The site on this DUF2314 domain-containing protein from Hyphomonas poses a problem of mixed chemistry. A loop rich in acidic residues lies beside strands bearing aromatic side chains and a proline-rich tail. A binder has to cover the nonpolar surfaces without stranding carboxylates or backbone groups that would otherwise bond to water. Every structure and outcome described here is a model's prediction, and none was measured.

Target sequence: MKADRLYDAFRRRFGRWWIVPPGEDLEPGEEFTPLTHSELSRLKPGDYAYLTFKGWPKGRIYYWEHLWVRVTGIDGNAVTGELASDPDDLPQLRWRQKITFRLSDIIEFGPGMPDP

Starting nanobody (VHH): QVQLVESGGGLVQAGGSLRLSCAASESIVSTAAVGWFRQAPGPEREFVATIAGFTGKTYYRNSVKGRFTISRDNAKNTVYLQMNNMKPEDTAVYYCAANSGYLGSSSTKPDYWGQGTQVTVSS

Predicted structure:
């Protein structure tokens, strides 16, 4: 629709995005157990990390999106990578965009991502 | 395309046990999150249990912790839900679901759904 295109154009030019820790999307009676320090210590460059993204203005379809990021560097708790998923409702993000996040933001990680 | 096929549903007495299976048409169980959702009459589908593909980490809805166990057999590309000490409130259609990553909340939108299998717990 024309209004949807204008909203996304505004979001692309002026919108913001950020990463949130795991568990902000839980309903009552649900629980998330974070990855432990021991589990996270195995993360290495070349791995893929699964993260929660939110944006402003809010999405037309999704309140938040989970997206994969290919890890390129780790410095203590700070992690740098490249966006590896193609967002459905975050036009302010681009394929292979540099993403900086924290170890505590990681929901799951592994040597690849599933073929969608 | 991934297809998910549930089996093992049926009628069980309260306090009894049932094991659900979810067979995937492609080799995804070791890389994708696979889990179970359920829908009782009226309310929306709710998350039950999931197993993360890479880490194998398991997550459960609080009301099923200690009673239900999710597990997988990567060689068979199959995920299982062992349901013990079942209660009438567990009565629902159980759906297998798969997602490229995390699948541990009712607000998650899975990439693939199965057709569902009925589980009925009689008192």
């Amino acid at each position: 629709m024309k209004a949807d295109r204008l909203y996304d154009a505004f979001r692309r030019r002026f919108g913001r995005w950020w990463i949130v820790p795991p568990g902000e999307d839980l309903e009552p009676g649900e629980e998330f157990t974070p990855l432990t320090h021991s589990e996270l210590s195995r993360l290495k460059p070349g791995d893929y990390a699964y993260l929660t993204f939110k944006g402003w203005p809010k999405g037309r379809i999704y309140y938040w999106e989970h997206l994969w990021v290919r890890v390129t560097g780790i410095d203590g708790n700070a992690v740098t990578g490249e966006l590896a998923s193609d967002p459905d409702d975050l036009p302010q993000l681009r394929w292979r965009q540099k993403i900086t996040f924290r170890l505590s933001d990681i929901i799951e990680f592994g040597p690849g991502m599933p073929d969608p | 395309q991934v297809q998910l096929v549930e089996s093992g549903g049926g009628l069980v007495q309260a306090g009894g046990s049932l094991r659900l299976s979810c067979a995937a048409s492609e080799s995804i169980v070791s890389t994708a999150a696979v889990g179970w959702f359920r829908q009782a009459p009226g309310p929306e589908r709710e998350f039950v249990a999931t197993i993360a593909g890479f880490t194998g980490k398991t997550y459960y809805r609080n009301s099923v912790k200690g009673r239900f166990t999710i597990s997988r057999d990567n060689a068979k590309n199959t995920v299982y839900l062992q349901m013990n000490n079942m209660k009438p409130e567990d009565t629902a259609v159980y759906y297998c679901a798969a997602n490229s990553g995390y699948l541990g909340s009712s607000s998650t939108k899975p990439d693939y759904w199965g057709q569902g299998t009925q589980v009925t717990v009689s008192s």

Residues are numbered sequentially along each chain, not by an antibody scheme. In the starting model, the nanobody's CDR2 lay against the target's Glu108–Pro114 stretch, while CDR3 reached from the acidic loop to the tail. Framework residues joined in, with Phe47 against target Glu30, Asn62 bonded to Gly29 and Lys65 paired with Glu31. This design was the first lead, and each step was made from and compared with the current lead.

## Step 1: Ser106Gly

Ser106Gly, in CDR3, was predicted to weaken binding. The serine had hydrogen-bonded to target Glu30 through both backbone and side chain, and the variant could not be docked with confidence. Glycine removes the hydroxyl and loosens the backbone, so it may have compromised both bonds.

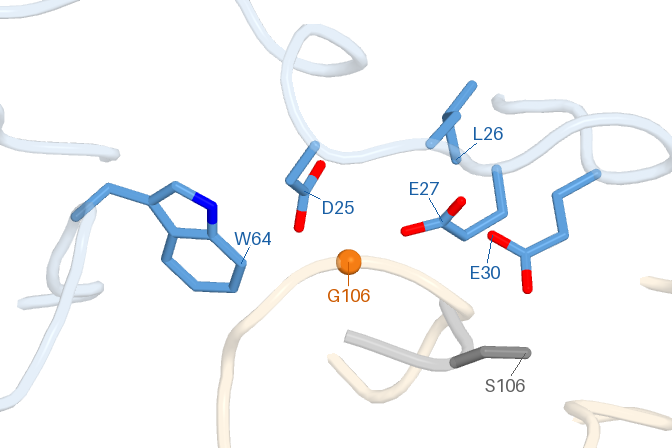
Ser106Gly laid onto the lead's pose near target Asp25 and Glu30, with the old side chain gray, the new residue orange and target residues blue. The close-ups each come from a single predicted structure, whose polar contacts are dashed; the text counts only contacts that most of the models share.

## Step 2: Thr31Leu

Thr31Leu, in CDR1, was inferior by the score. The threonine had only grazed target Pro114. Leucine offers more nonpolar surface to a proline ring, but no reliable complex emerged, and so faint an original contact does not explain the loss.

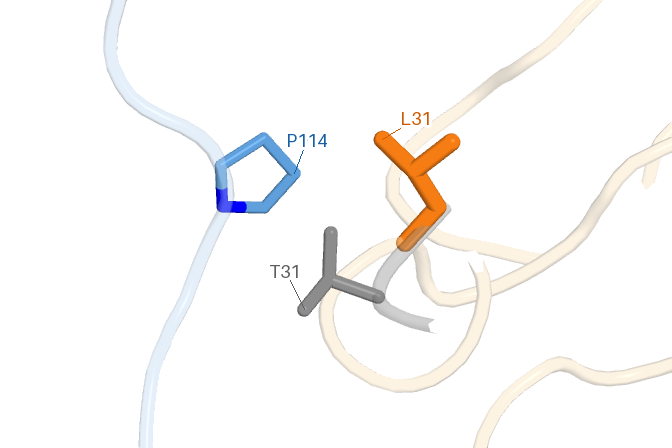
Thr31Leu beside target Pro114.

## Step 3: Asn99Trp

With Asn99Trp in CDR3, the modelled interaction got much weaker. The asparagine had sat at the edge of target Tyr50, and the variant's placement was uncertain. An indole can stack on tyrosine, but it may have been too bulky for this position near the base of the loop.

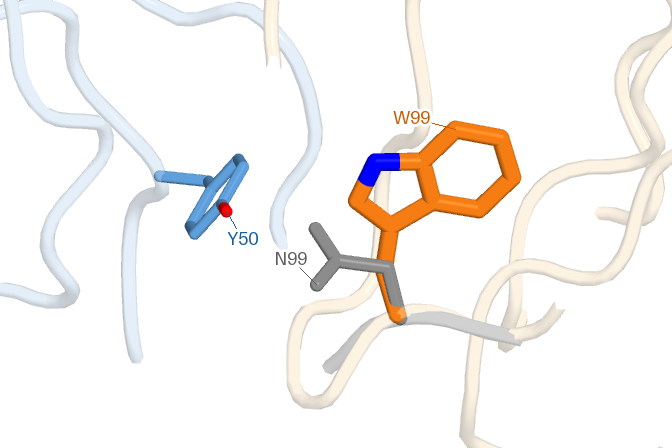
Asn99Trp laid onto the lead's pose beside target Tyr50.

## Step 4: Phe54His

Phe54His, in CDR2, was predicted to be deleterious. The phenylalanine had rested on target Trp68, the Glu108–Gly112 stretch and Pro114, with its backbone bonded to Glu108. Histidine gave no dependable pose. Its smaller, more polar ring was probably a poorer cover for this surface of aromatic rings, prolines and glycines.

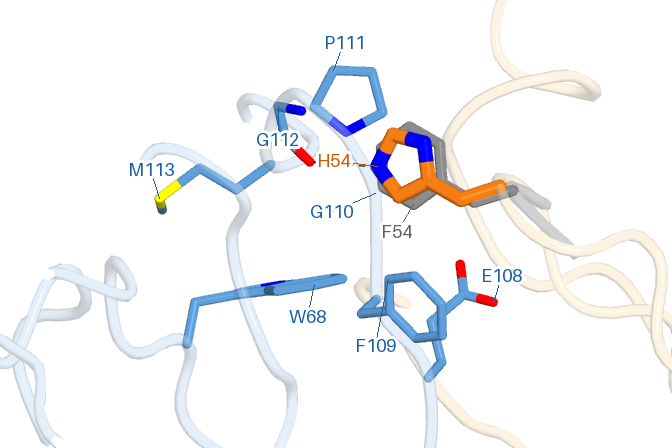
Phe54His among target Trp68 and Glu108 through Met113.

## Step 5: Thr55Val

Thr55Val, also in CDR2, was predicted to impair binding severely. The threonine had lightly touched target Glu108 and Phe109, and the model could not place the variant securely. Valine has nearly the same shape but lacks the hydroxyl, which suggests that a polar group mattered beside the glutamate.

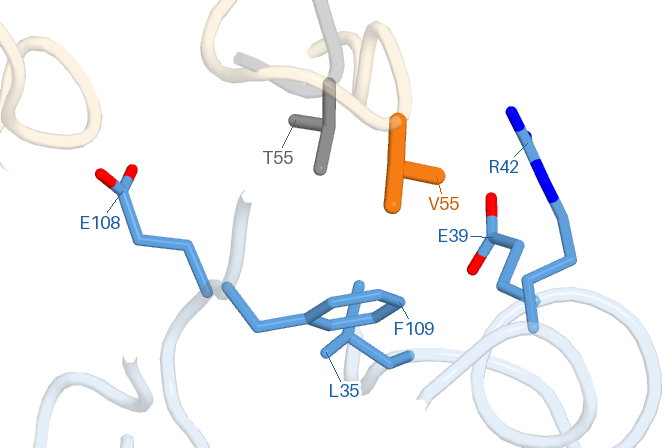
Thr55Val near target Leu35, Glu108 and Phe109.

## Step 6: Ser100Asp

Ser100Asp, in CDR3, was predicted to weaken binding. The serine had lain against target Pro114, whereas the aspartate variant had no trustworthy pose. A carboxylate held close to the backbone may have been hard to keep solvated against the proline.

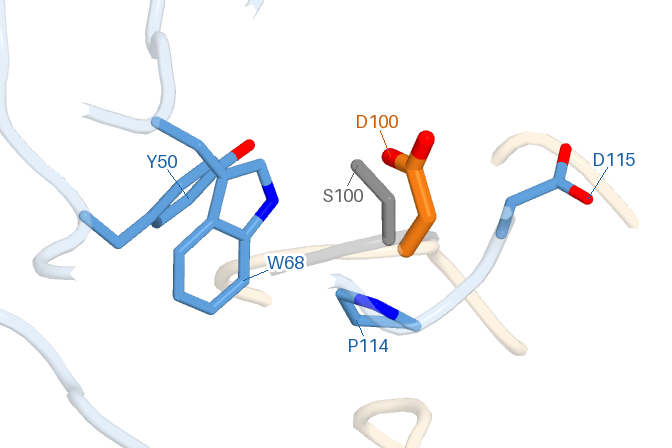
Ser100Asp near target Tyr50, Trp68, Pro114 and Asp115.

## Step 7: Ser100Arg

Ser100Arg was inferior by the score. In place of the serine's contact with target Pro114, it left an unresolved binding mode. Since both charges had now fared poorly here, simple attraction to an acidic target did not seem to govern this position.

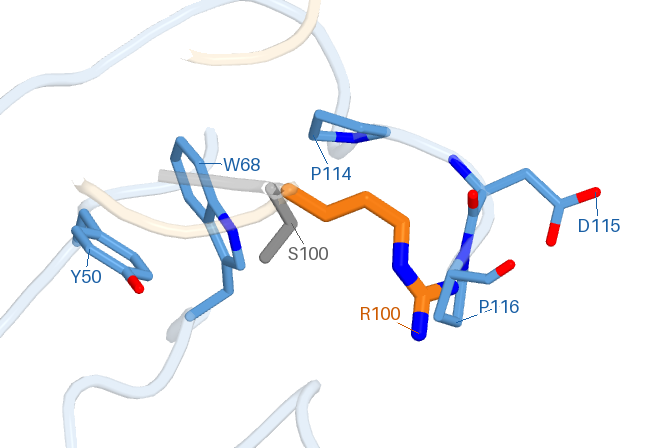
Ser100Arg laid onto the lead's pose near target Tyr50, Trp68 and Pro114.

## Step 8: Asn99Asp

The modelled interaction got weaker with Asn99Asp. The asparagine's marginal contact with target Tyr50 gave way to an uncertain pose. Aspartate preserves size but adds charge and removes a hydrogen-bond donor. Together with the tryptophan result, this hinted that the amide helped shape CDR3, although the contacts could not establish that.

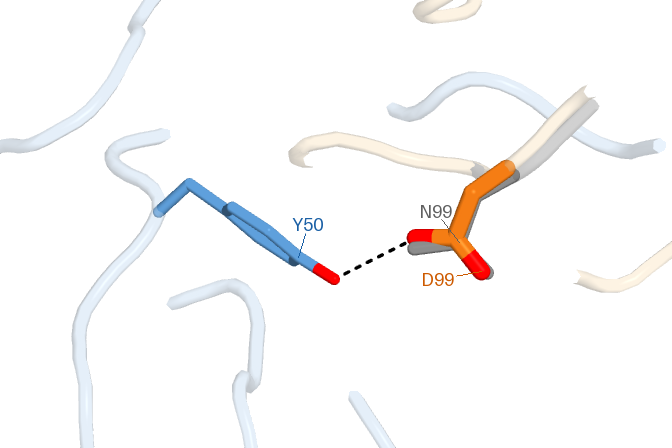
Asn99Asp beside target Tyr50.

## Step 9: Ser105Leu

Ser105Leu, in CDR3, was predicted to be strongly deleterious. The serine had brushed target Asp25, Leu26 and Glu30, and the variant found no convincing fit. Leucine might have suited Leu26, but it would also have brought bulk between carboxylates without offering them a hydrogen bond.

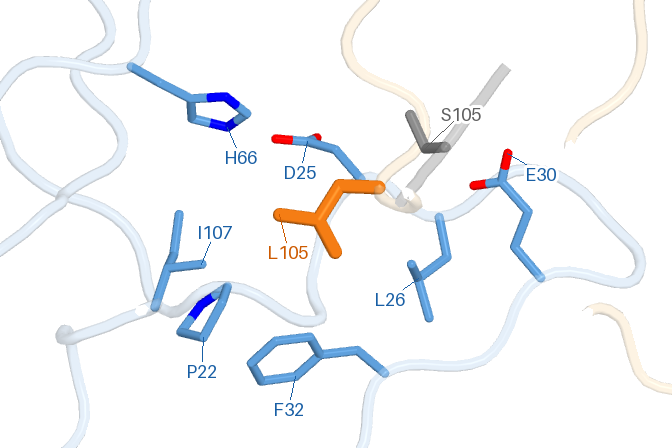
Ser105Leu near target Asp25, Leu26, Glu30 and Phe32.

## Step 10: Ser105Lys

Ser105Lys was predicted to impair binding. Lysine could in principle pair with target Asp25 or Glu30, which the serine had only skimmed, yet the complex was poorly defined. The losses with both leucine and lysine pointed to limited room, with the positive charge perhaps softening the penalty.

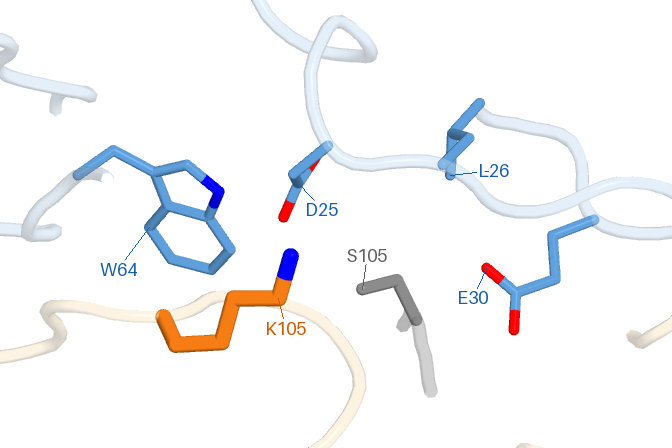
Ser105Lys laid onto the lead's pose near target Asp25, Leu26 and Glu30.

## Step 11: Ala32His

Ala32His, in CDR1, was predicted to strengthen binding greatly. Alanine had hardly reached target Pro114, whereas histidine lay against it and hydrogen-bonded to the backbone of Asp115. The imidazole apparently suited the tail by offering a flat face to the proline and a polar edge to the main chain. Elsewhere, binder Lys57 gained a hydrogen bond to the backbone of target Pro34, and binder Asp111 came to rest on Pro116. This variant became the current lead.

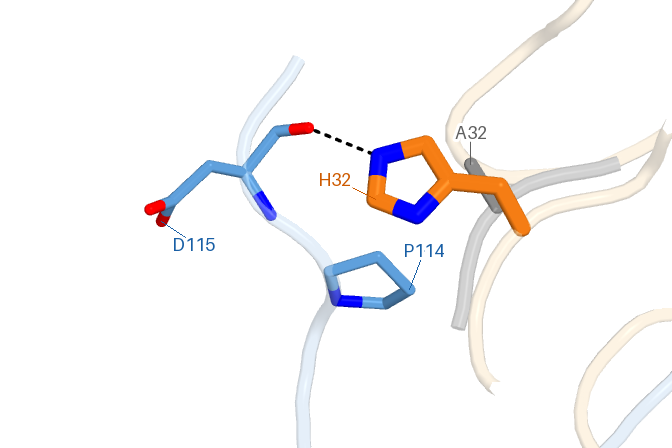
Ala32His beside target Pro114 and Asp115.

## Step 12: Ser106Asp

With Ser106Asp, the modelled interaction got far weaker. The serine had still been bonded to target Glu30 through backbone and side chain, and the variant lacked a credible pose. Aspartate cannot donate the side-chain hydrogen bond, and it probably repelled the acidic loop as well.

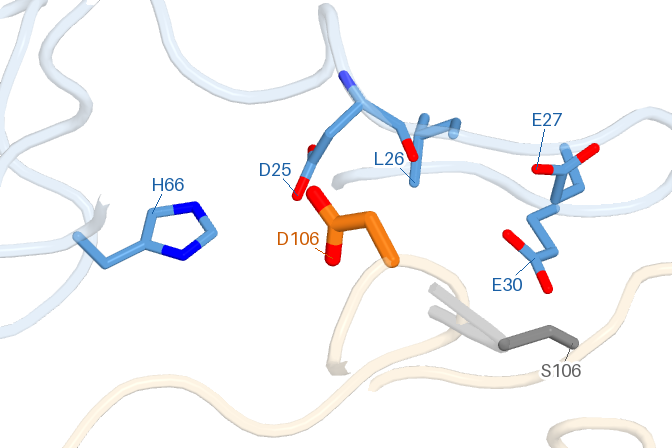
Ser106Asp laid onto the lead's pose near target Asp25, Glu27 and Glu30.

## Step 13: Ser100Thr

Ser100Thr was inferior by the score. Serine in the current lead lay against target Pro114 and Pro116, and threonine did the same, so the contacts did not account for the difference. The added methyl group found no new partner and may have constrained the loop.

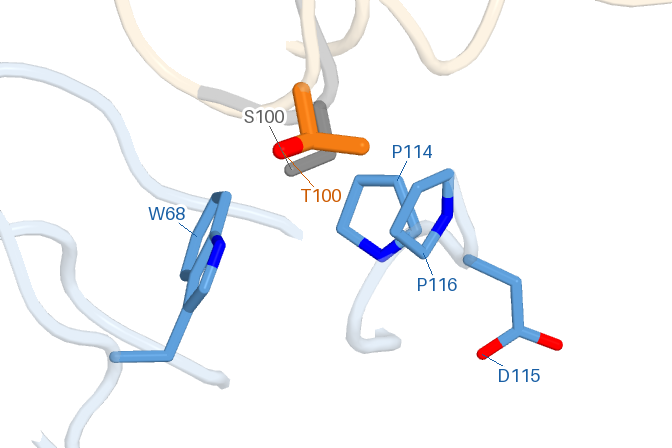
Ser100Thr near target Trp68, Pro114 and Pro116.

## Step 14: Ser106Gly

Ser106Gly, now alongside His32, was predicted to weaken binding sharply. The lead had the serine's hydrogen bonds to target Glu30, while the variant could not be positioned reliably. The added grip on the target's tail evidently did not compensate for a change at the acidic loop.

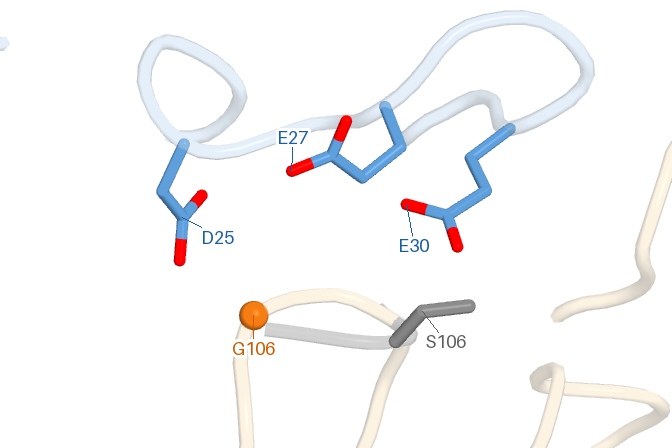
Ser106Gly laid onto the His32 lead's pose near target Asp25, Glu27 and Glu30.

## Step 15: Tyr102Asp

Tyr102Asp, in CDR3, was predicted to be highly deleterious. The tyrosine had nestled against target Phe32, Tyr50 and Ile107, and without it the model settled on no clear complex. Aspartate removes the ring and brings charge to a hydrophobic patch, either of which could explain the loss.

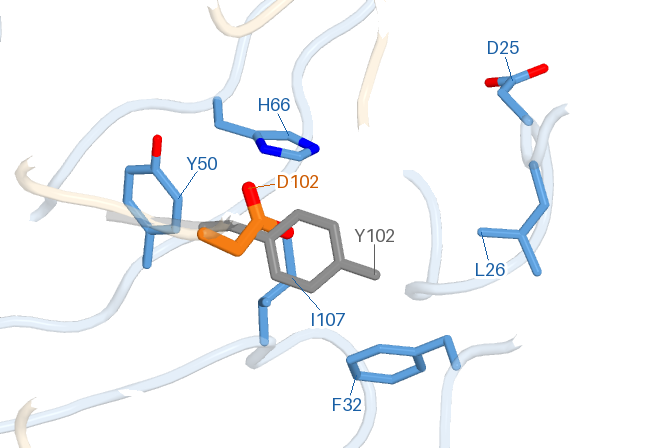
Tyr102Asp near target Phe32, Tyr50, His66 and Ile107.

## Step 16: Tyr59Phe

Tyr59Phe, in CDR2, was predicted to impair binding. Tyrosine had contacted target Phe32 and Thr33, while phenylalanine retained only Phe32. The ring therefore seemed sufficient for the aromatic contact. The hydroxyl apparently contributed something further, perhaps a better match to the polar surroundings, though no hydrogen bond was evident.

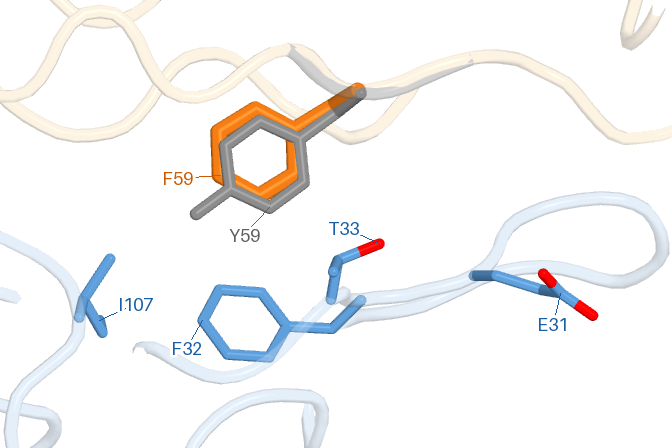
Tyr59Phe near target Glu31, Phe32 and Thr33.

## Step 17: Thr108Val

Thr108Val, in CDR3, was predicted to improve binding substantially. Threonine had just touched target Asp25, and valine just touched His66, so direct contact explained little. Larger changes appeared elsewhere, as binder Ser100 left target Pro114, settled against Tyr50 and hydrogen-bonded to Trp68. Binder Tyr59 also lost its contact with Thr33, and binder Asp111 lost Pro116. Replacing a hydroxyl with a methyl group may have reseated CDR3 against the target's strands. The variant, carrying His32 and Val108, became the current lead.

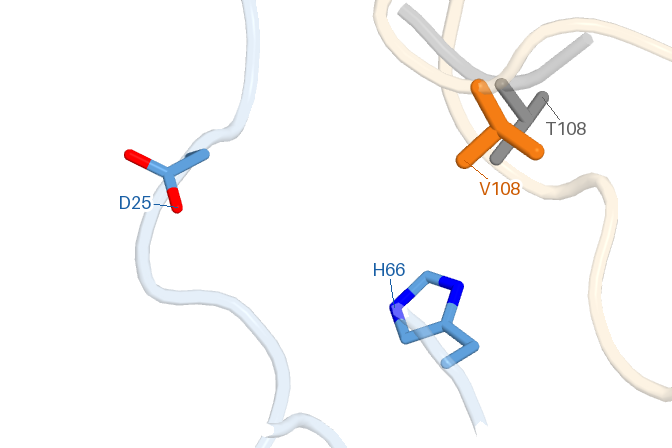
Thr108Val near target Asp25 and His66.

## Step 18: Ser100Glu

Ser100Glu was predicted to be roughly neutral. Glutamate kept the serine's contact with target Tyr50 and a hydrogen bond to Trp68, and it added a backbone hydrogen bond to Tyr50 and contact with Pro114. These gains may have been offset by the cost of partly burying a charge. Glutamate's reach could explain why it was tolerated when aspartate was not, but the two were tested in different leads. Ser100 was retained.

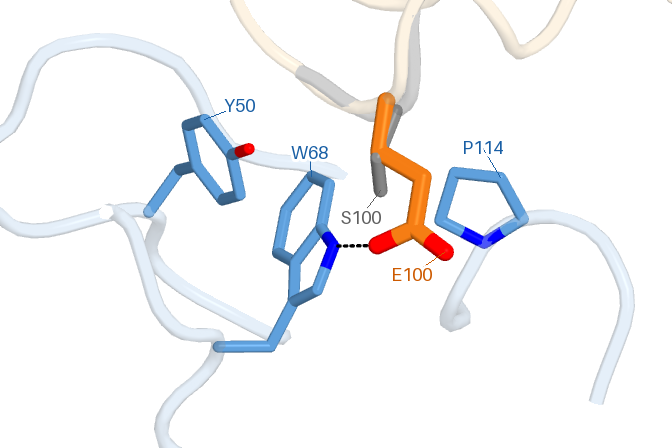
Ser100Glu among target Tyr50, Trp68 and Pro114.

## Step 19: Ser106Gly

When Ser106Gly was added to His32 and Val108, the modelled interaction got much weaker. The serine's hydrogen bonds to target Glu30 had persisted in the current lead, and glycine again left the pose in doubt. The preference for serine thus held in every background tested.

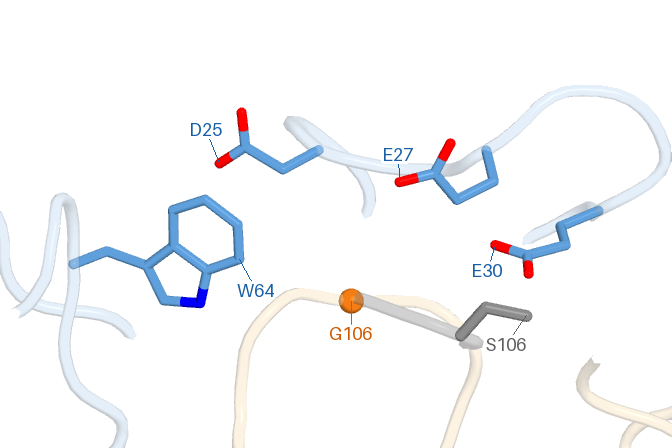
Ser106Gly laid onto the His32/Val108 lead's pose near target Asp25, Glu30 and Trp64.

## The resulting design

The best design was Ala32His/Thr108Val, far superior to the start by the score and with a confidently predicted interface.

Final sequence: QVQLVESGGGLVQAGGSLRLSCAASESIVSTHAVGWFRQAPGPEREFVATIAGFTGKTYYRNSVKGRFTISRDNAKNTVYLQMNNMKPEDTAVYYCAANSGYLGSSSVKPDYWGQGTQVTVSS

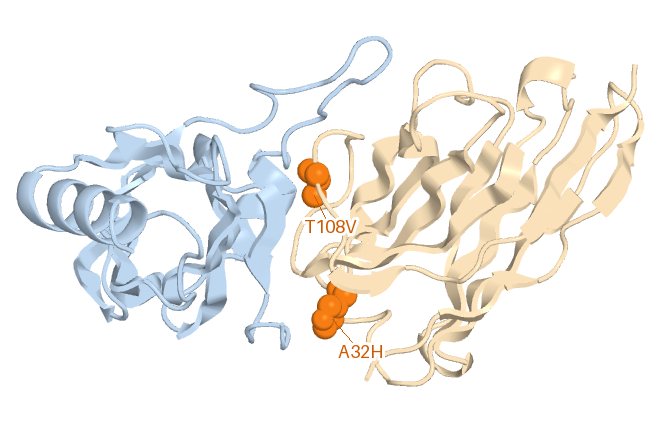
The whole final complex, with the target pale blue, the binder pale orange and the side chains that differ from the start as orange spheres.

## What this target wants

On the target's nonpolar surfaces, the predictions favored rings. Binder Phe54 covered Trp68 and the Glu108–Pro114 stretch, Tyr102 sat against Phe32, Tyr50, His66 and Ile107, and Tyr59 met Phe32. His32 combined contact with Pro114 and a hydrogen bond to the Asp115 backbone.

Beside the target's carboxylates, the predictions favored small hydroxyl-bearing residues. In the final model, binder Ser105 and Ser106 bonded to Glu30, and Thr55 bonded to Glu108. Binder Ser107 bonded to the Asp25 backbone, and Lys57 and Lys65 formed salt bridges with Glu39 and Glu31, though these positions were never varied. Valine was preferred to threonine at binder position 108, probably for its effect on the loop, and serine or glutamate served at position 100.

The substitutions to avoid, by these predictions, were those that removed the hydroxyl at binder positions 55, 59 or 106, put a long side chain at 105, or replaced Phe54 or Tyr102 with something smaller and more polar. Aspartate was unfavorable wherever it was tried, and added positive charge did not help at 100 or 105. Light contact was no guarantee of free space, since Thr31 and Asn99 were also better left unchanged.